User: I'd like to understand what makes a small binder better against one particular protein. Here are the two chains I'm starting from.
Target, a DUF3368 domain-containing protein from Bacteroidota: MQKIIISDTSCLILFNKIQQLDLLHNLFGEIIITPEIETEYLLHLPSWIKVQKHRNINYNKILQFTLDPGEASAIALALEYKNCLLIVDDNKARKASEQLNIEYLGSLGLLIKAKELKKIRHVKPYLDLILKTDFRITDELISFVLKTVGEN
Starting binder, 89 residues: MADELKIIFDKFKNHKDYKELFEAFNDFALAFIKNFGKLTEDERKEVRDIFSEFLEYVEKAADDDDDDDDDDLQDIIKMAKRFIEVLND

Modelled complex:
Amino acid sequence: MQKIIISDTSCLILFNKIQQLDLLHNLFGEIIITPEIETEYLLHLPSWIKVQKHRNINYNKILQFTLDPGEASAIALALEYKNCLLIVDDNKARKASEQLNIEYLGSLGLLIKAKELKKIRHVKPYLDLILKTDFRITDELISFVLKTVGEN
Amino acid sequence: MADELKIIFDKFKNHKDYKELFEAFNDFALAFIKNFGKLTEDERKEVRDIFSEFLEYVEKAADDDDDDDDDDLQDIIKMAKRFIEVLND
């Protein structure tokens, strides 16, 4: 079964800001977003990012008490697939994914995976680009990522 | 699910801790979504009835109470109504 890749808004914005949106294409091929995320993103979507609406509006309604609309819609969509990877950075969305047994990965985890799959040679240059944005990373998380990939 | 929900609501009726209730609701909501397809019609009815009873309790408390807790009570009302809506589907 082909794995379905669903992304939240924050990952798309971040990788667009560092001019590395094509890395997501190279890593995953096609990515799916919800109409809610399309509305939040507001930027040009390349053809390899597809928009798909979840079918179960009731799960989306319940999730929105805890999560922002984009995150709730992405998780609601992920629940409709047996084999899915959800890209989320927000702590509440990650906790919800964990409890719902949805496989998930954050934006920094994407960089680790990209190096593991030899799509990039080094993670550090990408971390340096991210640090120039408004995306917040603690020094501890930076050190953890670099240690994990052997670039310390 | 029904027994867990009764415990959550009984605690709130006795202690009136809004933060504790909202945290328990969030945990319940995720468990509910995870198990929703496995619920029998009788189990759905039981959970709905518990929410309906609690909604009536909270709506009465909101009508009788003019203090600063009104926003929290309205949030509880919205949450309970949404679960009842899903269970009626």
């Amino acid at each position: 079964m082909q794995k379905i890749i669903i992304s939240d808004t924050s990952c798309l914005i971040l990788f667009n800001k560092i001019q590395q949106l094509d890395l997501l294409h190279n890593l995953f091929g096609e990515i799916i977003i919800t109409p809610e995320i399309e509305t939040e993103y507001l930027l040009h979507l390349p053809s390899w990012i597809k928009v798909q609406k979840h079918r179960n509006i009731n799960y989306n309604k319940i999730l929105q008490f805890t999560l922002d609309p984009g995150e709730a819609s992405a998780i609601a969509l992920a629940l409709e697939y047996k084999n899915c990877l959800l890209i989320v950075d927000d702590n509440k969305a990650r906790k919800a994914s964990e409890q719902l047994n949805i496989e998930y990965l954050g934006s920094l985890g994407l960089l680790i995976k990209a190096k593991e799959l030899k799509k990039i040679r080094h993670v550090k240059p990408y971390l340096d680009l991210i640090l120039k944005t408004d995306f917040r990373i603690t020094d501890e998380l930076i050190s953890f990522v670099l240690k994990t990939v052997g670039e310390n | 699910m029904a027994d867990e929900l009764k415990i959550i609501f009984d605690k709130f009726k006795n202690h009136k801790d809004y933060k504790e209730l909202f945290e328990a609701f969030n945990d319940f909501a995720l468990a509910f979504i995870k198990n929703f397809g496995k619920l029998t019609e009788d189990e759905r009815k039981e959970v709905r009835d518990i929410f309906s009873e609690f909604l009536e309790y909270v709506e009465k408390a909101a009508d009788d109470d003019d203090d600063d807790d009104d926003d929290d009570l309205q949030d509880i009302i919205k949450m309970a109504k949404r679960f009842i809506e899903v269970l009626n589907d």
How does the binder sit on the target?

Reply: It uses two of its helices, 2 and 4. From helix 2, Asn26 hydrogen-bonds to target Thr66, Leu30 lies against target Ala96, Gln99 and Leu100, and Phe32, Ile33 and Phe36 cover a patch that includes target Tyr59, Ile62 and Leu63. From helix 4, Lys78, Met79 and Arg82 rest on target Phe65, while Phe83 and Val86 reach target Ile62. Arg82 also hydrogen-bonds to the backbone of target Lys61, Glu85 forms a salt bridge with that lysine, and Asp89, just past the helix, hydrogen-bonds to target Asn58. So the site is a greasy surface with polar groups around it. Everything here, contacts and outcomes alike, comes from computer-predicted structures judged at the binding interface, not from measurements.

User: Let's begin on helix 4 with D75E. What does Asp75 do, and what happens with the longer acid?

Reply: Asp75 only grazes target Phe65. The variant is predicted to bind about as well as the parent, so Asp75 stays. Glu75 does reach Phe65 more fully, but an acid probably gains little from an aromatic ring, as neither its charge nor its polarity is answered there.

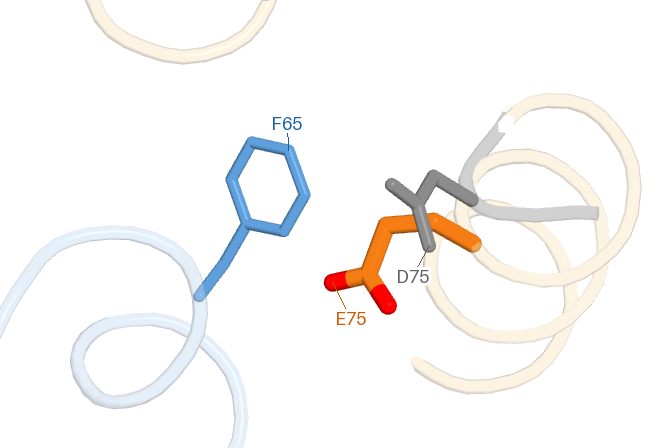
D75E beside target Phe65, with the old side chain in gray, the new one in orange and the target in blue. These views use one predicted model apiece and draw its polar contacts as dashes; only those that persist from model to model count as bonds in the text.

User: What about L30I on helix 2, which just moves a branch in the side chain?

Reply: Leu30 touches target Ala96, Gln99 and Leu100. The swap leaves the predicted binding essentially level, and the parent is kept. Ile30 touches the same three residues. Nearby, Glu85 gains contact with target Lys61 while Ile33 loses target Ile62. The two side chains are equally greasy and equal in size, which likely explains the tie.

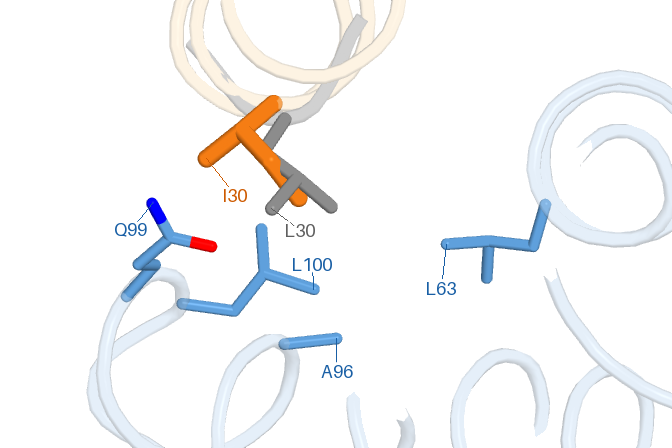
L30I, shown with target Leu63, Ala96, Gln99 and Leu100.

User: Now R82V. That removes a long, charged side chain from the middle of the helix 4 contact.

Reply: It does, and with it the hydrogen bond to the backbone of target Lys61; Arg82 also lies against Lys61 and Phe65. Even so, the variant is a better predicted binder and becomes the new parent. Val82 still touches both Lys61 and Phe65. A plausible reason is that a compact, nonpolar side chain suits this spot better than a positive charge sitting next to the target's own lysine.

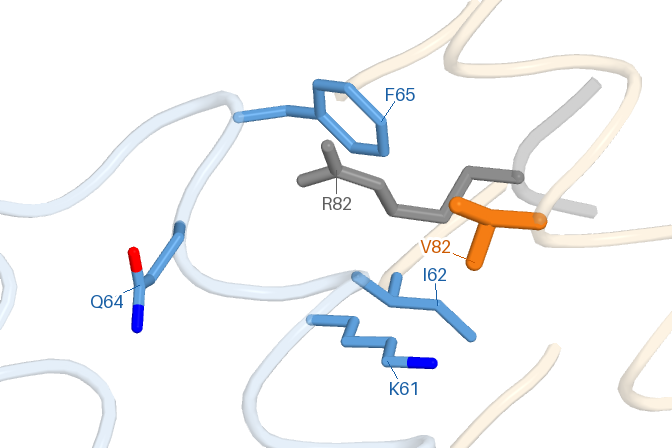
R82V, with target Lys61, Ile62, Gln64 and Phe65 drawn.

User: With Val82 in place, try position 75 again, this time D75N, which drops the charge but keeps the size.

Reply: Asp75 still has only its light touch on target Phe65. Once more the modelled interaction is about as strong as before, and Asp75 remains. Asn75 has no lasting contact with the target at all. Since the residue contributed so little to begin with, there was probably little to lose.

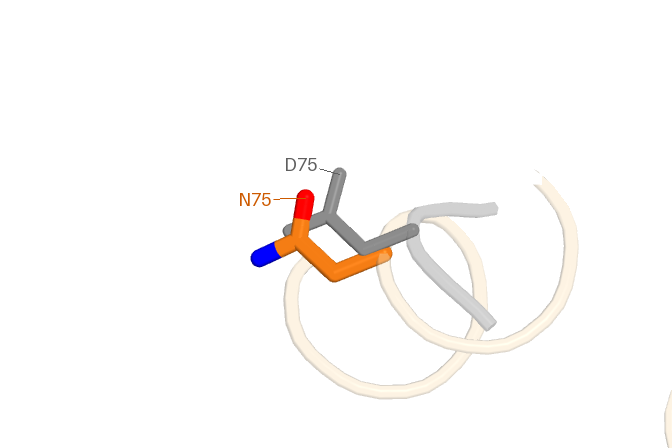
D75N, where no target residue is close enough to be drawn.

User: Further along helix 4, how about V86Q? It puts a polar side chain where a greasy one was.

Reply: In this parent, Val86 lies against target Asn58. The modelled interaction gets stronger with glutamine, so V86Q is carried forward. Gln86 hydrogen-bonds to Asn58 and also touches target Tyr59. There are costs: Glu85 gives up its salt bridge with target Lys61, and Phe36 loses its contact with Tyr59. The likely gain is that glutamine can answer the polar side chain of Asn58, which valine cannot.

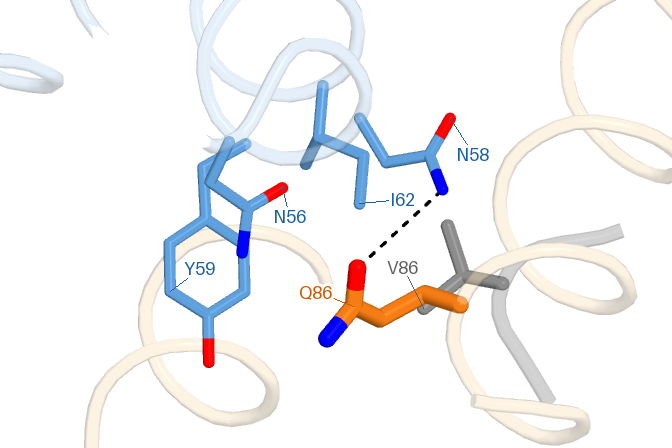
V86Q, with target Asn56, Asn58, Tyr59 and Ile62 drawn.

User: Next, two changes together: R44K on helix 3 and F83M on helix 4.

Reply: Arg44 has no steady contact with the target, whereas Phe83 lies against target Ile62 and Phe65. Taken together, the changes make no real difference to the predicted binding, and neither is adopted. Lys44 stays clear of the target, and Met83 keeps Ile62 but lets go of Phe65. Other binder residues, Asp75 and Lys78, pick up contact with Phe65, and Phe22 reaches target Thr66. Methionine is also large and greasy, which may be why it can stand in for phenylalanine here.

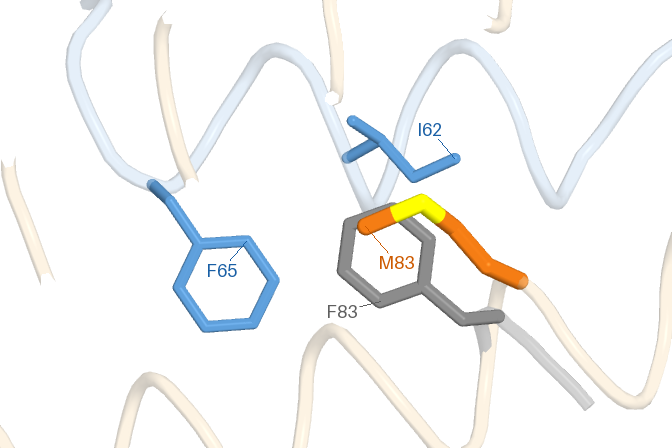
F83M, alongside target Ile62 and Phe65.

User: On helix 2, what does A29G do? Glycine usually makes a helix less stable.

Reply: Usually, yes, and Ala29 makes only slight contact with target Ile62. Yet this variant is a better predicted binder than the parent, and Gly29 is kept. The contact at position 29 stays just as slight, while Ile33, one turn along, now also reaches target Leu79. Losing a methyl group may let the helix settle a little differently, but the contacts don't establish that.

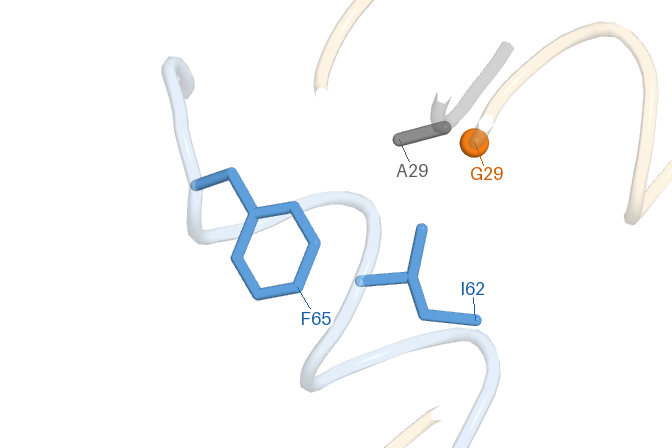
A29G, with target Ile62 and Phe65 drawn.

User: Another pair: N26K on helix 2 and D89Q at the tail of the chain.

Reply: Asn26 touches target Thr66 and hydrogen-bonds to it. Asp89 no longer has a steady contact in this parent. The pair strengthens the modelled interaction, and both changes are carried forward. Lys26 leaves Thr66 and lies along target Phe65 instead, and Gln89 comes lightly against target Asn58. The long, partly greasy stem of lysine can cover an aromatic ring, which may help, but the two changes came together, so the gain can't be assigned to either.

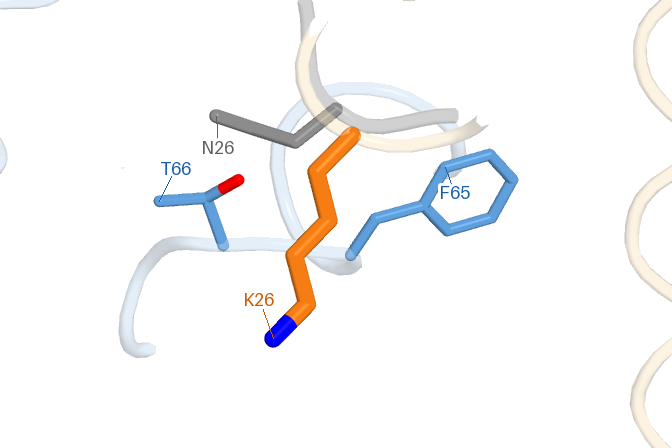
N26K, with target Phe65 and Thr66 drawn.

User: What if Phe36 on helix 2 gets a charge, as F36K?

Reply: Phe36 rests against target Tyr59, ring near ring. Replacing it makes a far poorer predicted binder, and the parent stands. Lys36 hardly meets Tyr59. Leu30 gains target Leu100, and Val82 trades target Asn58 for Phe65, but these shifts don't make up for it. The likely problem is the loss of a broad aromatic surface in exchange for a flexible, charged chain.

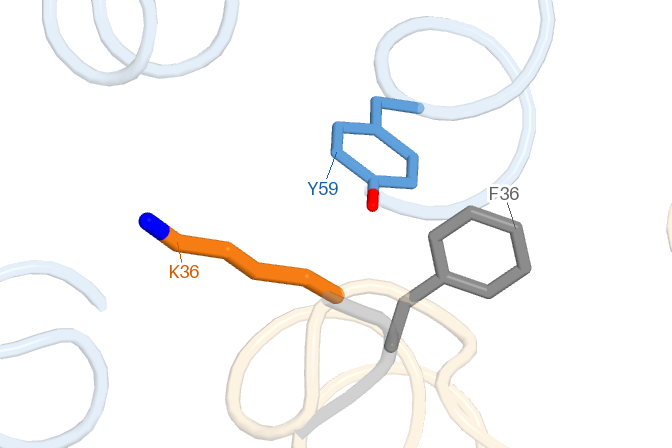
F36K, next to target Tyr59.

User: Back to position 26: does the charge on the lysine matter? Try K26Q.

Reply: Lys26 lies along target Phe65. The variant comes out level with the parent, and lysine stays. Gln26 still covers Phe65 and adds a hydrogen bond to that residue's backbone. That suggests the positive charge itself isn't essential here, and that a fairly long side chain able to lie over Phe65 may be enough.

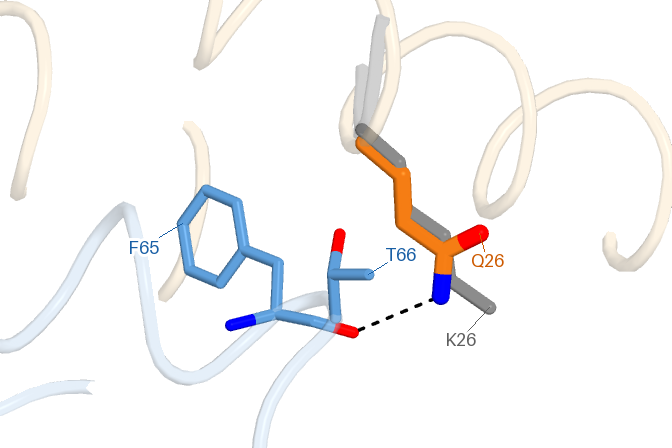
K26Q, with target Phe65 and Thr66 drawn.

User: And L30V, which trims the greasy side chain at position 30?

Reply: In the current parent Leu30 touches mainly target Ala96. The variant is predicted to bind about equally well, so Leu30 is retained. Val30 touches target Gln99 and Leu100 instead, and Glu85 gains contact with target Asn58. Position 30 seems to accept different branched, nonpolar side chains, probably because each still offers a greasy surface.

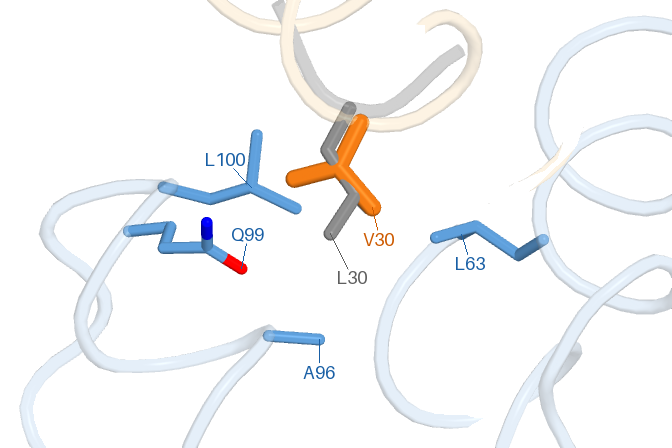
L30V, with target Leu63, Ala96, Gln99 and Leu100 drawn.

User: Now K34Q on helix 2 together with E85L on helix 4. Both take away a charge.

Reply: Both residues sit at the edge of the contact: Lys34 grazes target Gln99, Leu100 and Asn101, and Glu85 grazes target Asn58 and Lys61. Together the changes make a far poorer predicted binder, and the parent is kept. The model no longer places the binder reliably, so there are no new contacts to read. Leucine does put a greasy group near polar Asn58 and charged Lys61, a poor match on paper, but nothing here separates its effect from that of K34Q.

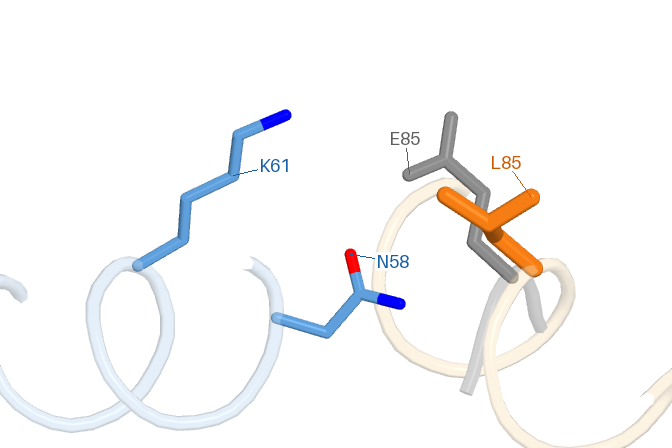
E85L laid onto the earlier design's pose, near target Asn58 and Lys61.

User: Another pair, then: I33A on helix 2 and V82T on helix 4.

Reply: Ile33 touches target Tyr59, Ile62, Leu63, Leu79 and Leu100, more target residues than any other side chain in this parent. Val82 touches target Asn58, Lys61 and Ile62. With both replaced, the modelled interaction becomes far weaker, and neither change is kept. Ala33 retains only a faint contact with Tyr59. Thr82 touches Lys61 and Phe65, while Leu30 loses Ala96 and Gln86 loses Tyr59. Alanine is too small to fill the space isoleucine did, which probably accounts for much of the damage, though the threonine may share the blame.

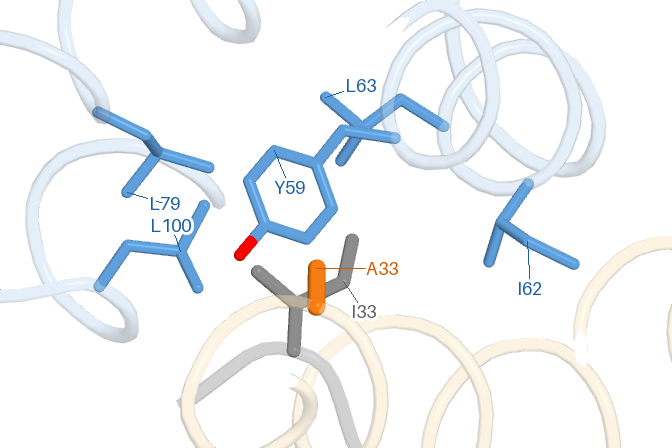
I33A, with target Tyr59, Ile62, Leu63, Leu79 and Leu100 drawn.

User: What about F25L, also on helix 2?

Reply: Phe25 only skims target Phe65. The change leaves the predicted binding much as it was, and phenylalanine stays. Leu25 has no steady contact with the target. Unlike Phe36, this phenylalanine does little at the interface, so a smaller greasy residue can probably replace it at no clear cost.

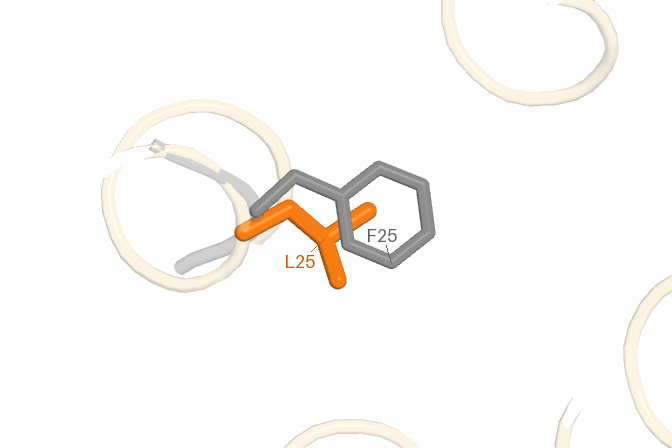
F25L, where no target residue is close enough to be drawn.

User: And F32H? That keeps a ring but makes it polar.

Reply: Phe32 lies against target Ile62. The variant is a much poorer predicted binder, and the parent remains. His32 finds no steady contact, and the disturbance spreads: Val82 loses Asn58 and Ile62, and Gln86 loses its hydrogen bond to Asn58. Leu30 does gain Gln99, Lys34 gains Leu79, and the backbone of Ile33 hydrogen-bonds to Tyr59. A polar ring is likely a poor partner for greasy Ile62.

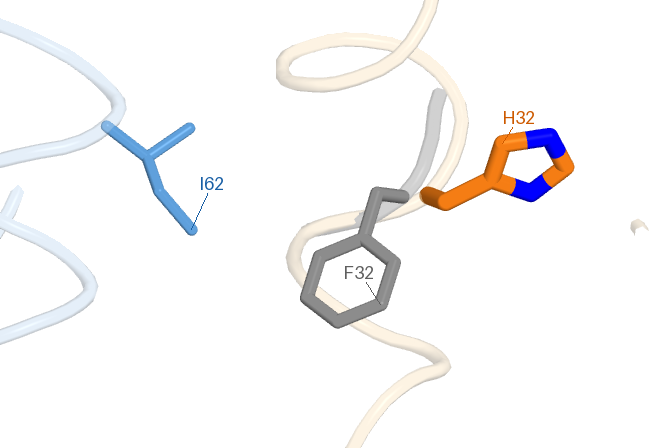
F32H, beside target Ile62.

User: Last, E85H, on its own this time.

Reply: Glu85 has just a light contact with target Asn58 and Lys61. Histidine gives a predicted binder of about the same quality, so Glu85 stays. His85 still brushes Asn58 but no longer meets Lys61. Contact with that lysine therefore doesn't seem essential, probably because it was so slight already.

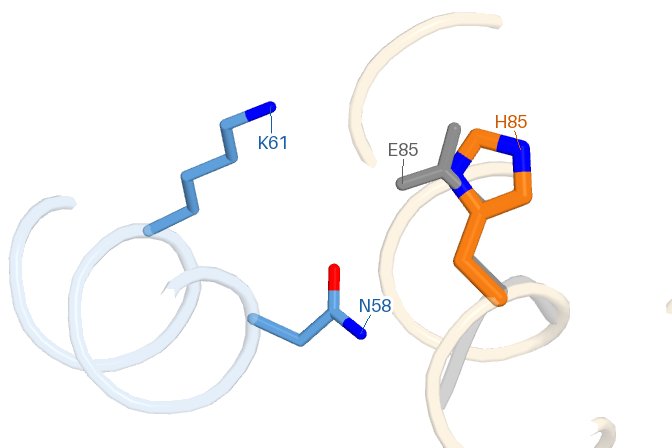
E85H, with target Asn58 and Lys61 drawn.

User: So which design comes out on top?

Reply: The parent that carries R82V, V86Q, A29G, N26K and D89Q. It is a far better predicted binder than the starting design, and its interface is modelled with confidence.
Final binder: MADELKIIFDKFKNHKDYKELFEAFKDFGLAFIKNFGKLTEDERKEVRDIFSEFLEYVEKAADDDDDDDDDDLQDIIKMAKVFIEQLNQ

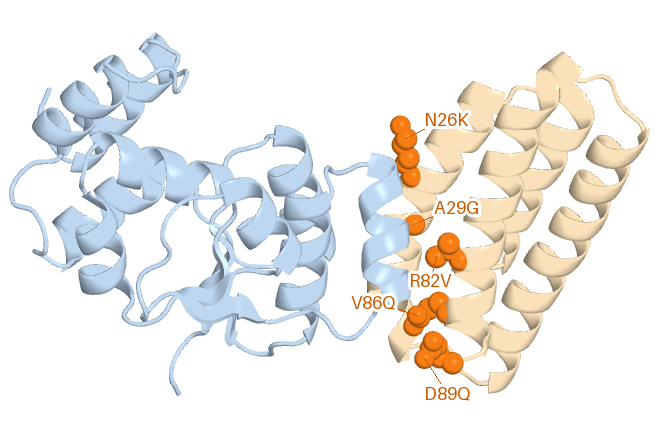
The whole final complex, target in pale blue and binder in pale orange, with the side chains that differ from the start as orange spheres.

User: What does this target want from a binder, then?

Reply: The predictions favor a greasy core on helix 2. Phe32 against Ile62 and Phe36 against Tyr59 should stay aromatic and nonpolar; histidine at 32 and lysine at 36 each cost a great deal. Ile33, which reaches into the middle of the patch, seems to need its bulk, though alanine was tried there only alongside V82T. Position 30 wants a nonpolar side chain, and leucine, isoleucine and valine all serve.

On helix 4, position 82 favors compact, nonpolar valine over arginine, and position 86 favors glutamine, which can pair with Asn58. Position 83 wants something large and greasy, with phenylalanine and methionine seemingly interchangeable. At position 26, lysine or glutamine can cover Phe65, although lysine's advantage over asparagine was seen only together with D89Q. Glycine at 29 is favored for reasons the contacts don't make clear.

The rim is more forgiving. Positions 25 and 75 tolerate the swaps tried, and 85 accepts histidine. Be wary of losing the charges at 34 and 85 together, since that pair of changes did badly and the cause can't be pinned on either. Above all, avoid putting polar or charged groups where the binder's aromatic rings meet Tyr59 and Ile62.